# A nanobody against a Bacillota HTH cro/C1-type domain-containing protein

The starting design was a 121-residue nanobody that sat along a helix near the N-terminus of its target, an HTH cro/C1-type domain-containing protein from Bacillota. Every structure and outcome here was computed, and none was measured.

Target sequence: MPNAYIELIDSLILQRQALKISQRELASAAGISWTEVALMEQKKHMVQLRALLRIAAALNCKLVAVSVE

Starting nanobody, numbered sequentially rather than by an antibody scheme: QVQLQESGGGLVQPGGSLRLSCAASGRPLSSYMASWFRQAPGKEREFVAVAGRTEGFTFYADSVQGRFTVSRDDAKNTVYLQMNSLKPEDTAVYYCAILETSESSPPKVYWGQGTQVTVSS

This is the structural model for those sequences.
């Protein structure tokens, strides 16, 4: 599992915790299953981009690509 | 099991600078993603900056991009937030946090007590 993916997921976990919302509340806000949120945070396998975009949006986050030097 | 202590807050004039420190004890910071959040009165806690475990993995809220710099010194077990060009809108209690994760247990966030930053003339 790429380090960049691990860091991305960890930053989303931090954001969820800072907002004081549960995995179930995040799942509801993102329109995905609670199981999908729980599996994402456990990092047992990579989730689909669609789910990541929904989760990020529910956390008031955006996912952007930035060019490297 | 991990304790976090922020310091370096205070009163500063607009355009000034402050450097916040967050000293960790109990566990080495090198194992954790470290971050800064802030909370103004009557508002929700908001993201400021994150320093991942990998050197150069840093991100900032749009409102502080280019003015704030997060860094970590794993040898001193400390994470820093350099705040330049401060504005009244930066007034808040600043919290550091670290995230402990594993494949075998739920994520756990450790928060500091917070340090007040006040930007006013």
């Amino acid at each position: 599992m790429p380090n960049a993916y691990i860091e991305l997921i960890d930053s989303l976990i931090l954001q969820r915790q800072a907002l004081k919302i549960s995995q179930r509340e995040l799942a509801s806000a993102a329109g995905i299953s609670w199981t999908e949120v729980a599996l994402m945070e456990q990092k047992k396998h990579m989730v689909q981009l669609r789910a990541l975009l929904r989760i990020a949006a529910a956390l008031n986050c955006k996912l952007v690509a930035v060019s490297v030097e | 099991q991990v304790q976090l202590q922020e310091s370096g807050g205070g009163l500063v004039q607009p355009g000034g600078s402050l450097r916040l420190s967050c000293a960790a004890s109990g566990r080495p910071l090198s194992s954790y993603m470290a971050s800064w959040f802030r909370q103004a009165p009557g508002k929700e806690r908001e993201f400021v900056a994150v320093a991942g475990r990998t050197e150069g993995f840093t991100f900032y809220a749009d409102s502080v991009q280019g003015r704030f710099t997060v860094s970590r010194d794993d040898a001193k077990n400390t994470v820093y937030l350099q705040m330049n060009s401060l504005k009244p809108e930066d007034t808040a209690v600043y919290y550091c946090a670290i995230l402990e994760t594993s494949e075998s247990s739920p994520p756990k966030v450790y928060w500091g007590q917070g340090t007040q930053v006040t930007v006013s003339s």

The target helix offered an acidic patch, Glu7 and Asp10, followed by a hydrophobic stretch, Ile13, Leu14 and Ala18. In the nanobody's CDR2, Arg53 formed salt bridges with both acids, while Thr54 and Phe57 met target Glu7. Met33 of CDR1 spanned the two regions. Leu99, Pro107 and Val109 of CDR3 covered the hydrophobic stretch, helped by framework residues Phe37 and Trp111. Each round made replacements in the baseline, the best nanobody so far.

Round 1. Ser35Arg, Thr54Ala and Phe57Val together ranked worse than the starting design. Ser35 had only grazed target Leu14, so arginine may have put too much bulk and charge beside a hydrophobic residue. The variant could not be placed reliably, which left its new contacts unknown.

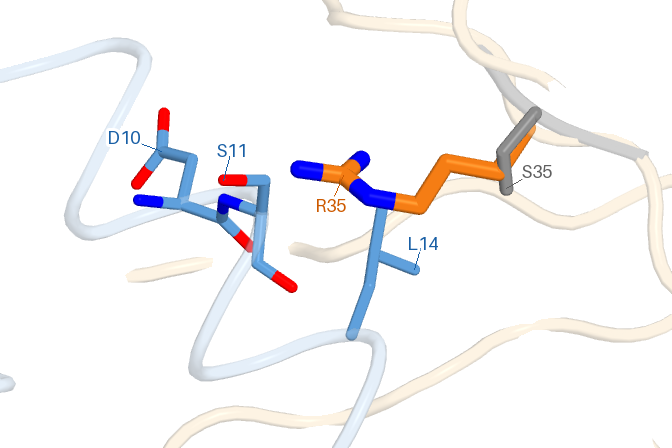
Ser35Arg on the earlier pose near target Asp10, Ser11 and Leu14, with the old side chain gray, the new one orange and the target blue. Only one of the repeated predictions is pictured each time, with dashes for its possible hydrogen bonds; the text counts only contacts that most of the models share.

Round 2. With Ser35Tyr, Phe57Tyr and Ala97Val, predicted binding was reduced. Ser35 and Ala97 had both lain just within reach of target Leu14, and enlarging them together may have crowded it. No dependable model of the complex emerged to confirm that.

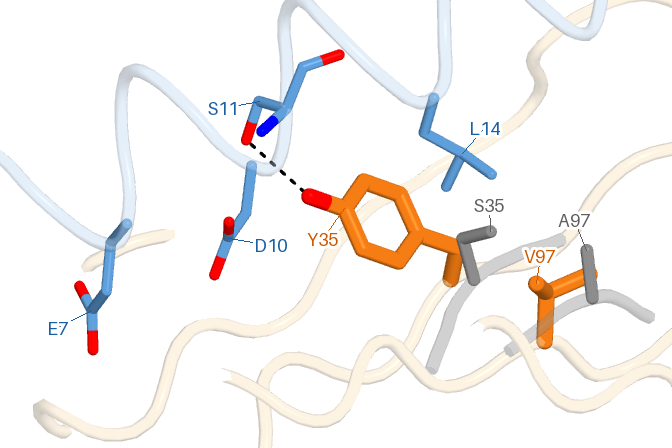
Ser35Tyr and Ala97Val beside target Glu7, Asp10, Ser11 and Leu14.

Round 3. Ser35Gln, Phe57Ala and Ser102Thr were disfavored by the calculation, and the docking became uncertain. Alanine removed the ring that had rested on target Glu7, while glutamine brought a longer polar group to a position near target Leu14. Either could have contributed.

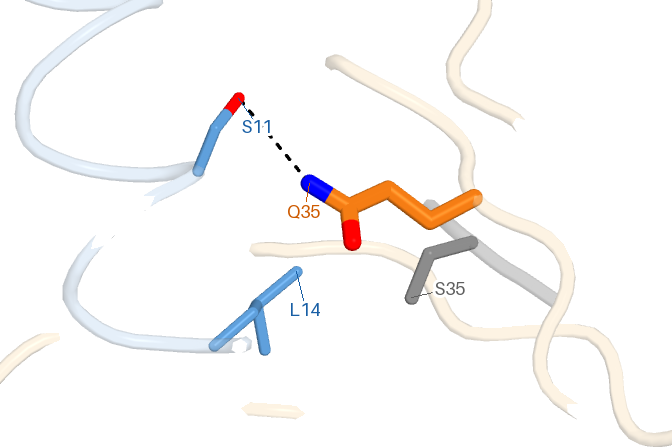
Ser35Gln with target Ser11 and Leu14.

Round 4. The replacements Arg53Asn, Thr54Asn and Ser102Met lowered predicted affinity. Arg53 had paired with target Glu7 and Asp10, and Thr54 had shared a backbone hydrogen bond with that same glutamate. Neutral asparagine could not preserve the salt bridges, and without a trustworthy pose there was no evidence of anything taking their place.

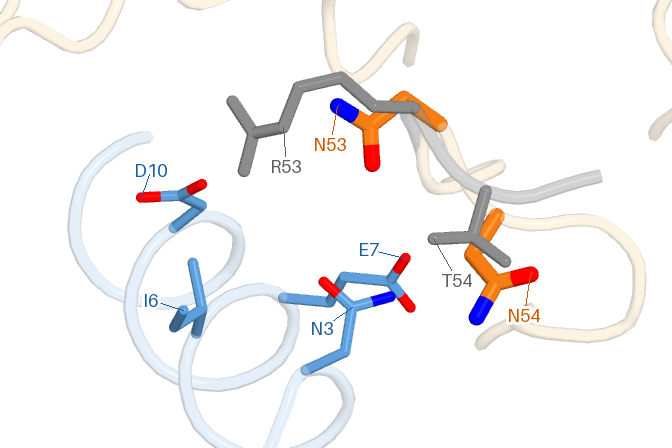
Arg53Asn and Thr54Asn near target Asn3, Ile6, Glu7 and Asp10.

Round 5. A variant carrying Phe57Glu, Glu103Ser and Val109Thr was inferior by the score. Its placement was unresolved, but the old contacts suggested two costs. Glutamate at position 57 could have repelled target Glu7, and threonine added polarity where valine had covered target Leu14 and Gln17.

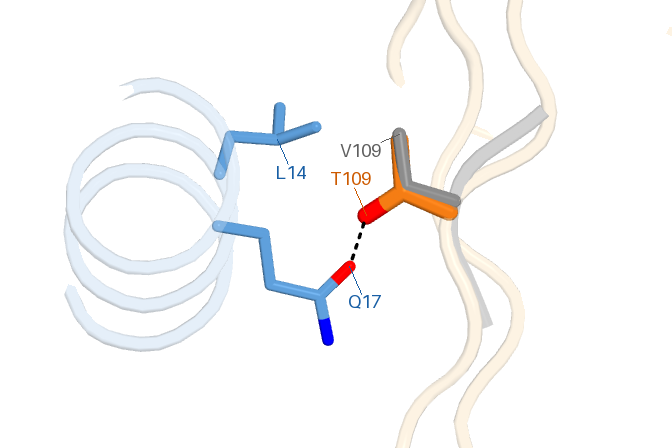
Val109Thr beside target Leu14 and Gln17.

Round 6. Met33Pro, Thr101Ile and Val109Thr ranked worse, with no well-defined complex. The long, flexible methionine had touched target Glu7, Asp10, Ser11 and Leu14, a reach that proline was unlikely to match. Isoleucine also displaced a threonine that had hydrogen-bonded to target Lys43. The starting design remained the baseline.

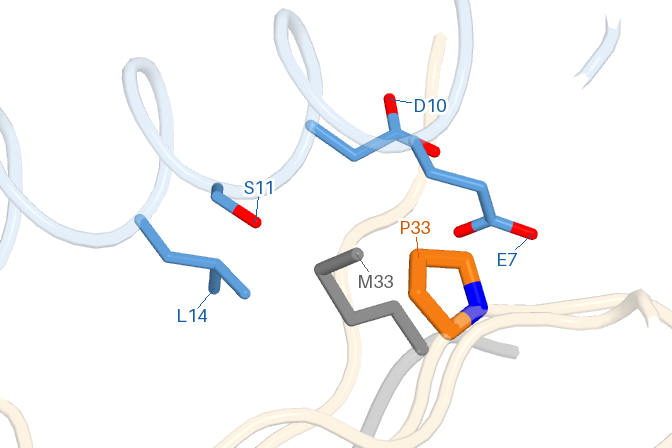
Met33Pro with target Glu7, Asp10, Ser11 and Leu14.

Round 7. Ser35Leu, Arg53Ser and Ser102Gly improved predicted binding and were carried forward as the new baseline. The nanobody shifted, and Leu35 settled against target Leu14. Ser53 traded the salt bridges for hydrogen bonds to target Asn3 and Glu7, while Gly102 made backbone hydrogen bonds to target Asp10 and Lys43. Framework Glu44 gained a salt bridge to target Lys20, although binder Met33 lost part of its footprint. The gain probably reflected this whole rearrangement.

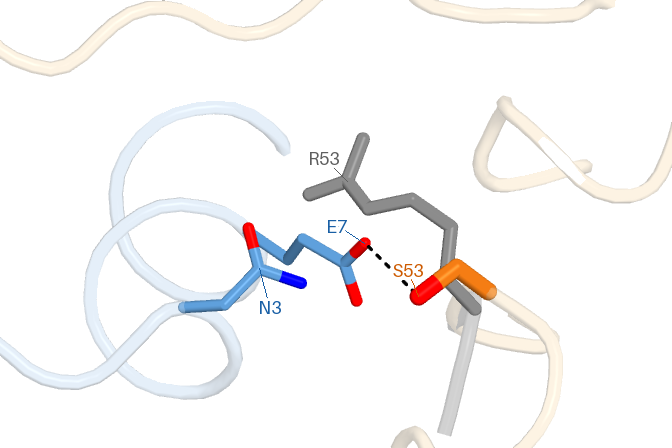
Arg53Ser near target Asn3 and Glu7, with the old binder laid onto the new pose.

Round 8. Ser53His, Pro107Ala and Val109Leu ranked far worse than this new baseline. Ser53 had bonded to target Asn3 and Glu7, Pro107 had lain against target Asp10 and Ile13, and Val109 had met target Leu14. Disturbing both loops may have undone the shifted arrangement, and no credible alternative appeared.

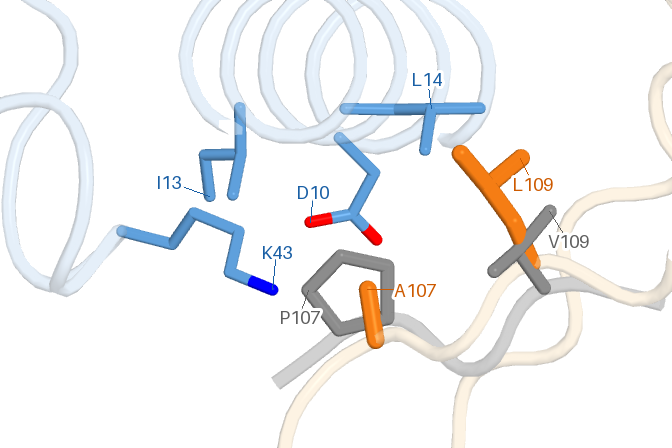
Pro107Ala and Val109Leu on the earlier pose, near target Asp10, Ile13, Leu14 and Lys43.

Round 9. Thr58Ile, Pro107Ala and Val109Leu gave much lower predicted affinity, again without a reliable placement. Thr58 had made no lasting contact with the target. Suspicion therefore fell on the CDR3 pair shared with the previous round, which seemed to fit this baseline poorly.

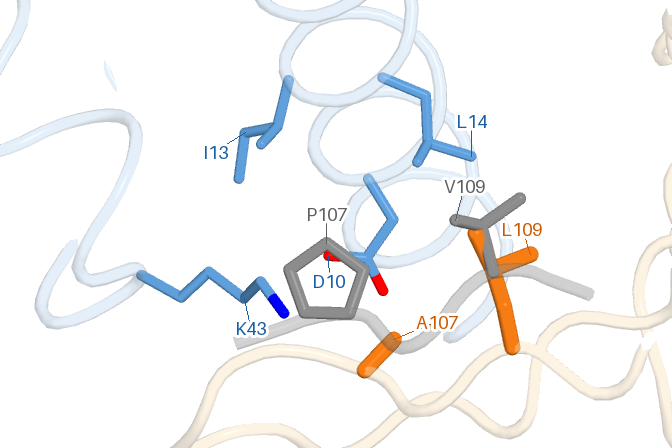
Pro107Ala and Val109Leu with target Asp10, Ile13, Leu14 and Lys43.

Round 10. The combination of Leu35Ile, Leu99Ser and Pro107Trp was inferior by the score. Tryptophan kept proline's contacts and also reached target Leu14. However, Ile35 and Ser99 only brushed that residue, where both leucines had pressed against it, and binder Trp111 lost touch with it. The lost hydrophobic cover probably outweighed the added ring.

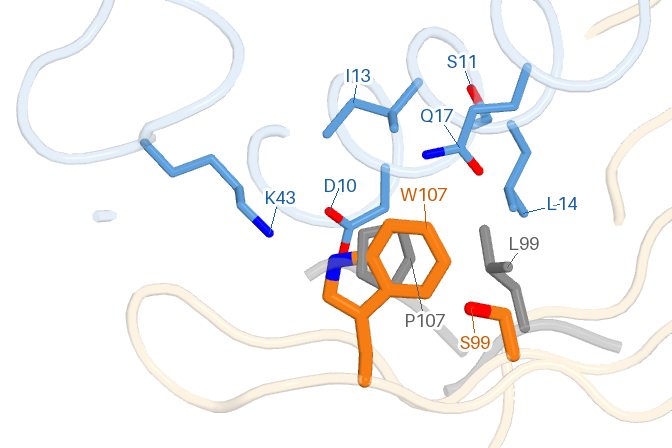
Pro107Trp and Leu99Ser around target Asp10, Ile13, Leu14 and Gln17.

Round 11. Gly56Asn, Pro107Arg and Val109Leu were strongly disfavored by the calculation. Gly56 had had no regular partner, so the likelier causes were the long, charged arginine near target Ile13 and the extra bulk beside target Leu14. The modelled complex was too uncertain to distinguish them.

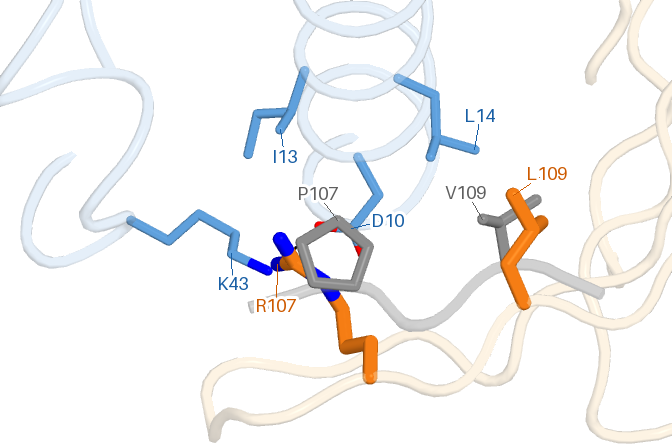
Pro107Arg and Val109Leu near target Asp10, Ile13, Leu14 and Lys43.

Round 12. With Gly56Lys, Glu103Trp and Pro107Asn, predicted binding was reduced. Lys56 found no stable partner, while Trp103 extended a contact with target Ile6 to target Met1, Lys43 and Lys44. Asn107 hydrogen-bonded to target Lys43, but binder Ser105 lost its bond there, and proline's packing against target Asp10 and Ile13 disappeared. The new contacts apparently did not repay those losses.

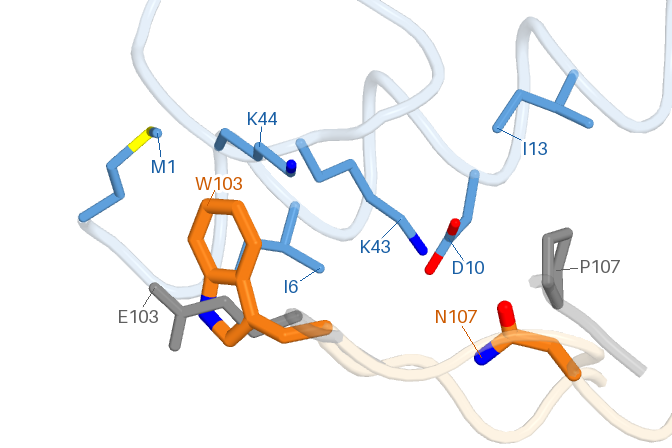
Glu103Trp and Pro107Asn among target Met1, Ile6, Asp10, Ile13, Lys43 and Lys44.

Round 13. Leu35Phe, Phe59Tyr and Thr101Glu ranked far worse and left the pose undetermined. Thr101 had sat against target Glu7 and Asp10, where another acid would probably be repelled. Tyrosine added a hydroxyl to a ring facing target Leu8, Cys61 and Leu63, a largely nonpolar patch, and Phe35 may have crowded target Leu14.

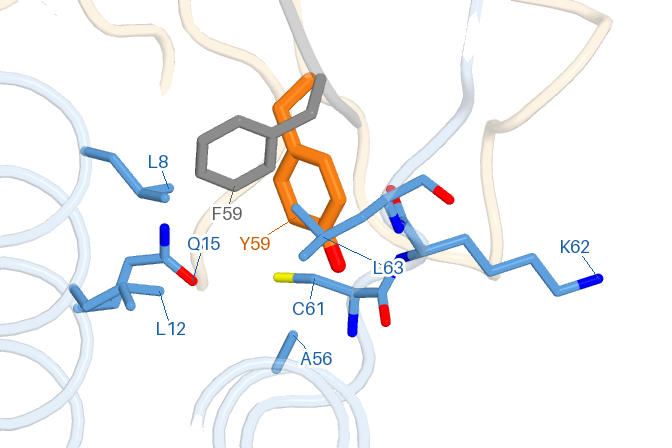
Phe59Tyr on the earlier pose, near target Leu8, Cys61 and Leu63.

Round 14. Met33Phe, Phe59Leu and Leu99Val left predicted binding about unchanged. The larger Phe33 added target Asp10 to its contacts, while the shorter Val99 let go of that residue and Leu59 no longer reached target Leu8. These exchanges among hydrophobic side chains seemed to cancel out, and the baseline from round 7 stood.

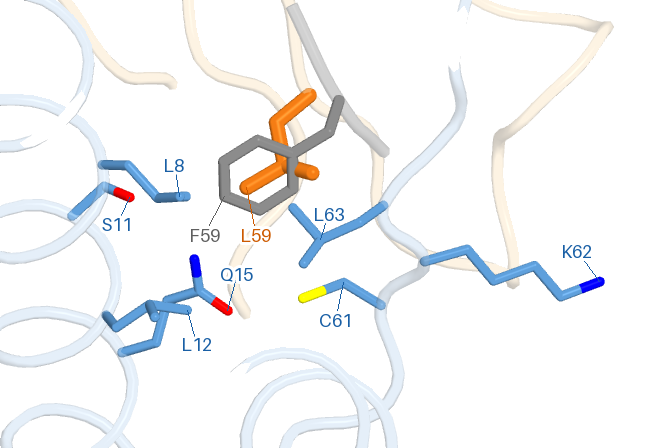
Phe59Leu beside target Leu8, Cys61 and Leu63.

Round 15. Leu35Ser, Ser53His and Thr58Ile produced a design superior by the score, which became the baseline. The nanobody moved again. His53 lay against target Glu7 and Asp10 and hydrogen-bonded to both, and binder Met33 recovered target Asp10 and Leu14. These gains may have offset the lighter touch of Ser35 on target Leu14 and the lost salt bridge to target Lys20. Ile58 made no persistent contact.

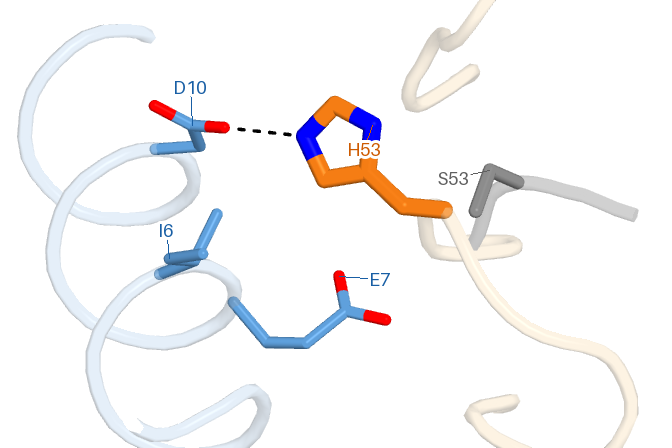
Ser53His near target Ile6, Glu7 and Asp10, with the old binder laid onto the new pose.

Round 16. After Ala97Ser, Thr101Ile and Pro107Ser, predicted affinity was far lower, and no convincing pose remained. Polar serines took over from residues that had skimmed target Leu14 and covered target Ile13, while nonpolar isoleucine replaced a hydrogen-bond partner of target Lys43. Each replacement plausibly mismatched its surroundings.

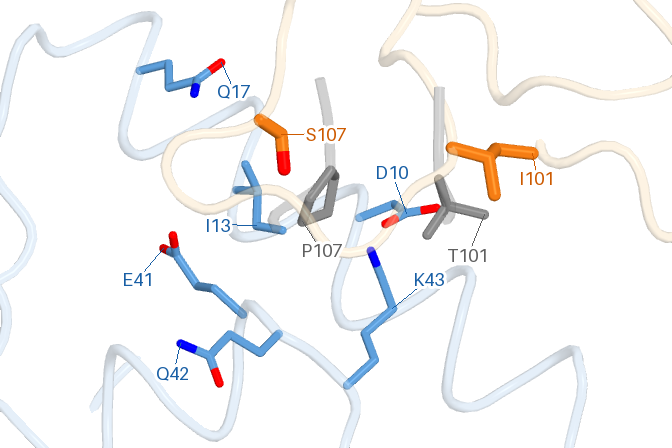
Pro107Ser and Thr101Ile with target Asp10, Ile13, Gln17 and Lys43.

Round 17. Glu55Pro, Pro107Ala and Val109Leu were favored by the calculation and were kept. Ala107 still touched target Ile13, Leu109 extended valine's coverage to target Ala18, and both gained backbone hydrogen bonds to target Gln17. Unlike proline, alanine had a backbone NH to offer. The same pair had fared badly in rounds 8 and 9, so its value probably depended on the pose and the surrounding sequence. Pro55 had no consistent target partner, and the contacts did not explain any part it played.

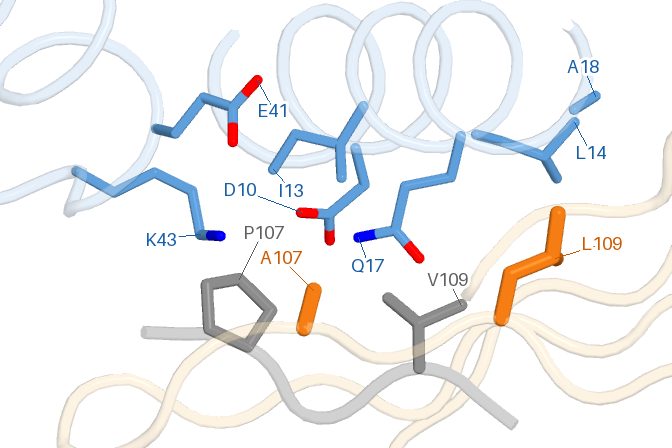
Val109Leu and Pro107Ala beside target Ile13, Leu14, Gln17 and Ala18.

The design from round 17 was the best overall. It ranked far better than the start, and its interface was predicted with confidence. Its net replacements were Arg53His, Glu55Pro, Thr58Ile, Ser102Gly, Pro107Ala and Val109Leu, with position 35 back at serine.

Final sequence: QVQLQESGGGLVQPGGSLRLSCAASGRPLSSYMASWFRQAPGKEREFVAVAGHTPGFIFYADSVQGRFTVSRDDAKNTVYLQMNSLKPEDTAVYYCAILETGESSPAKLYWGQGTQVTVSS

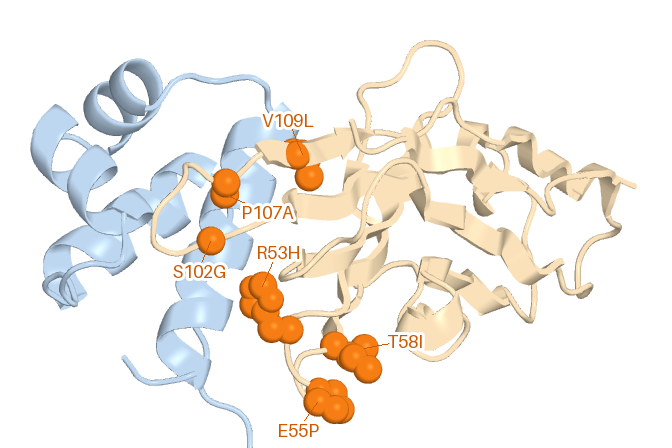
The final complex, with the target pale blue, the binder pale orange and side chains that differ from the start as orange spheres.

The predictions favored a binder that matched both parts of the target helix. At target Glu7 and Asp10, that meant hydrogen-bonding partners, the binder's His53 and Thr54, with Phe57 and Thr101 packed alongside. Salt bridges there were dispensable. Over target Ile13, Leu14 and Ala18, it meant nonpolar cover from the binder's Met33, Phe37, Leu99, Ala107, Leu109 and Trp111, supported by backbone hydrogen bonds to target Gln17.

Because replacements always came in groups, the warnings were tentative. The calculation disfavored designs with aromatic or long polar residues at binder position 35, where serine or leucine was accommodated. It also disfavored those with acids at binder positions 57 or 101, near the acidic patch, or polar side chains at 99, 107 or 109. Even the preference for a small residue at 107 beside leucine at 109 appeared in only one setting, so side chains were best judged together with the pose they had to fit.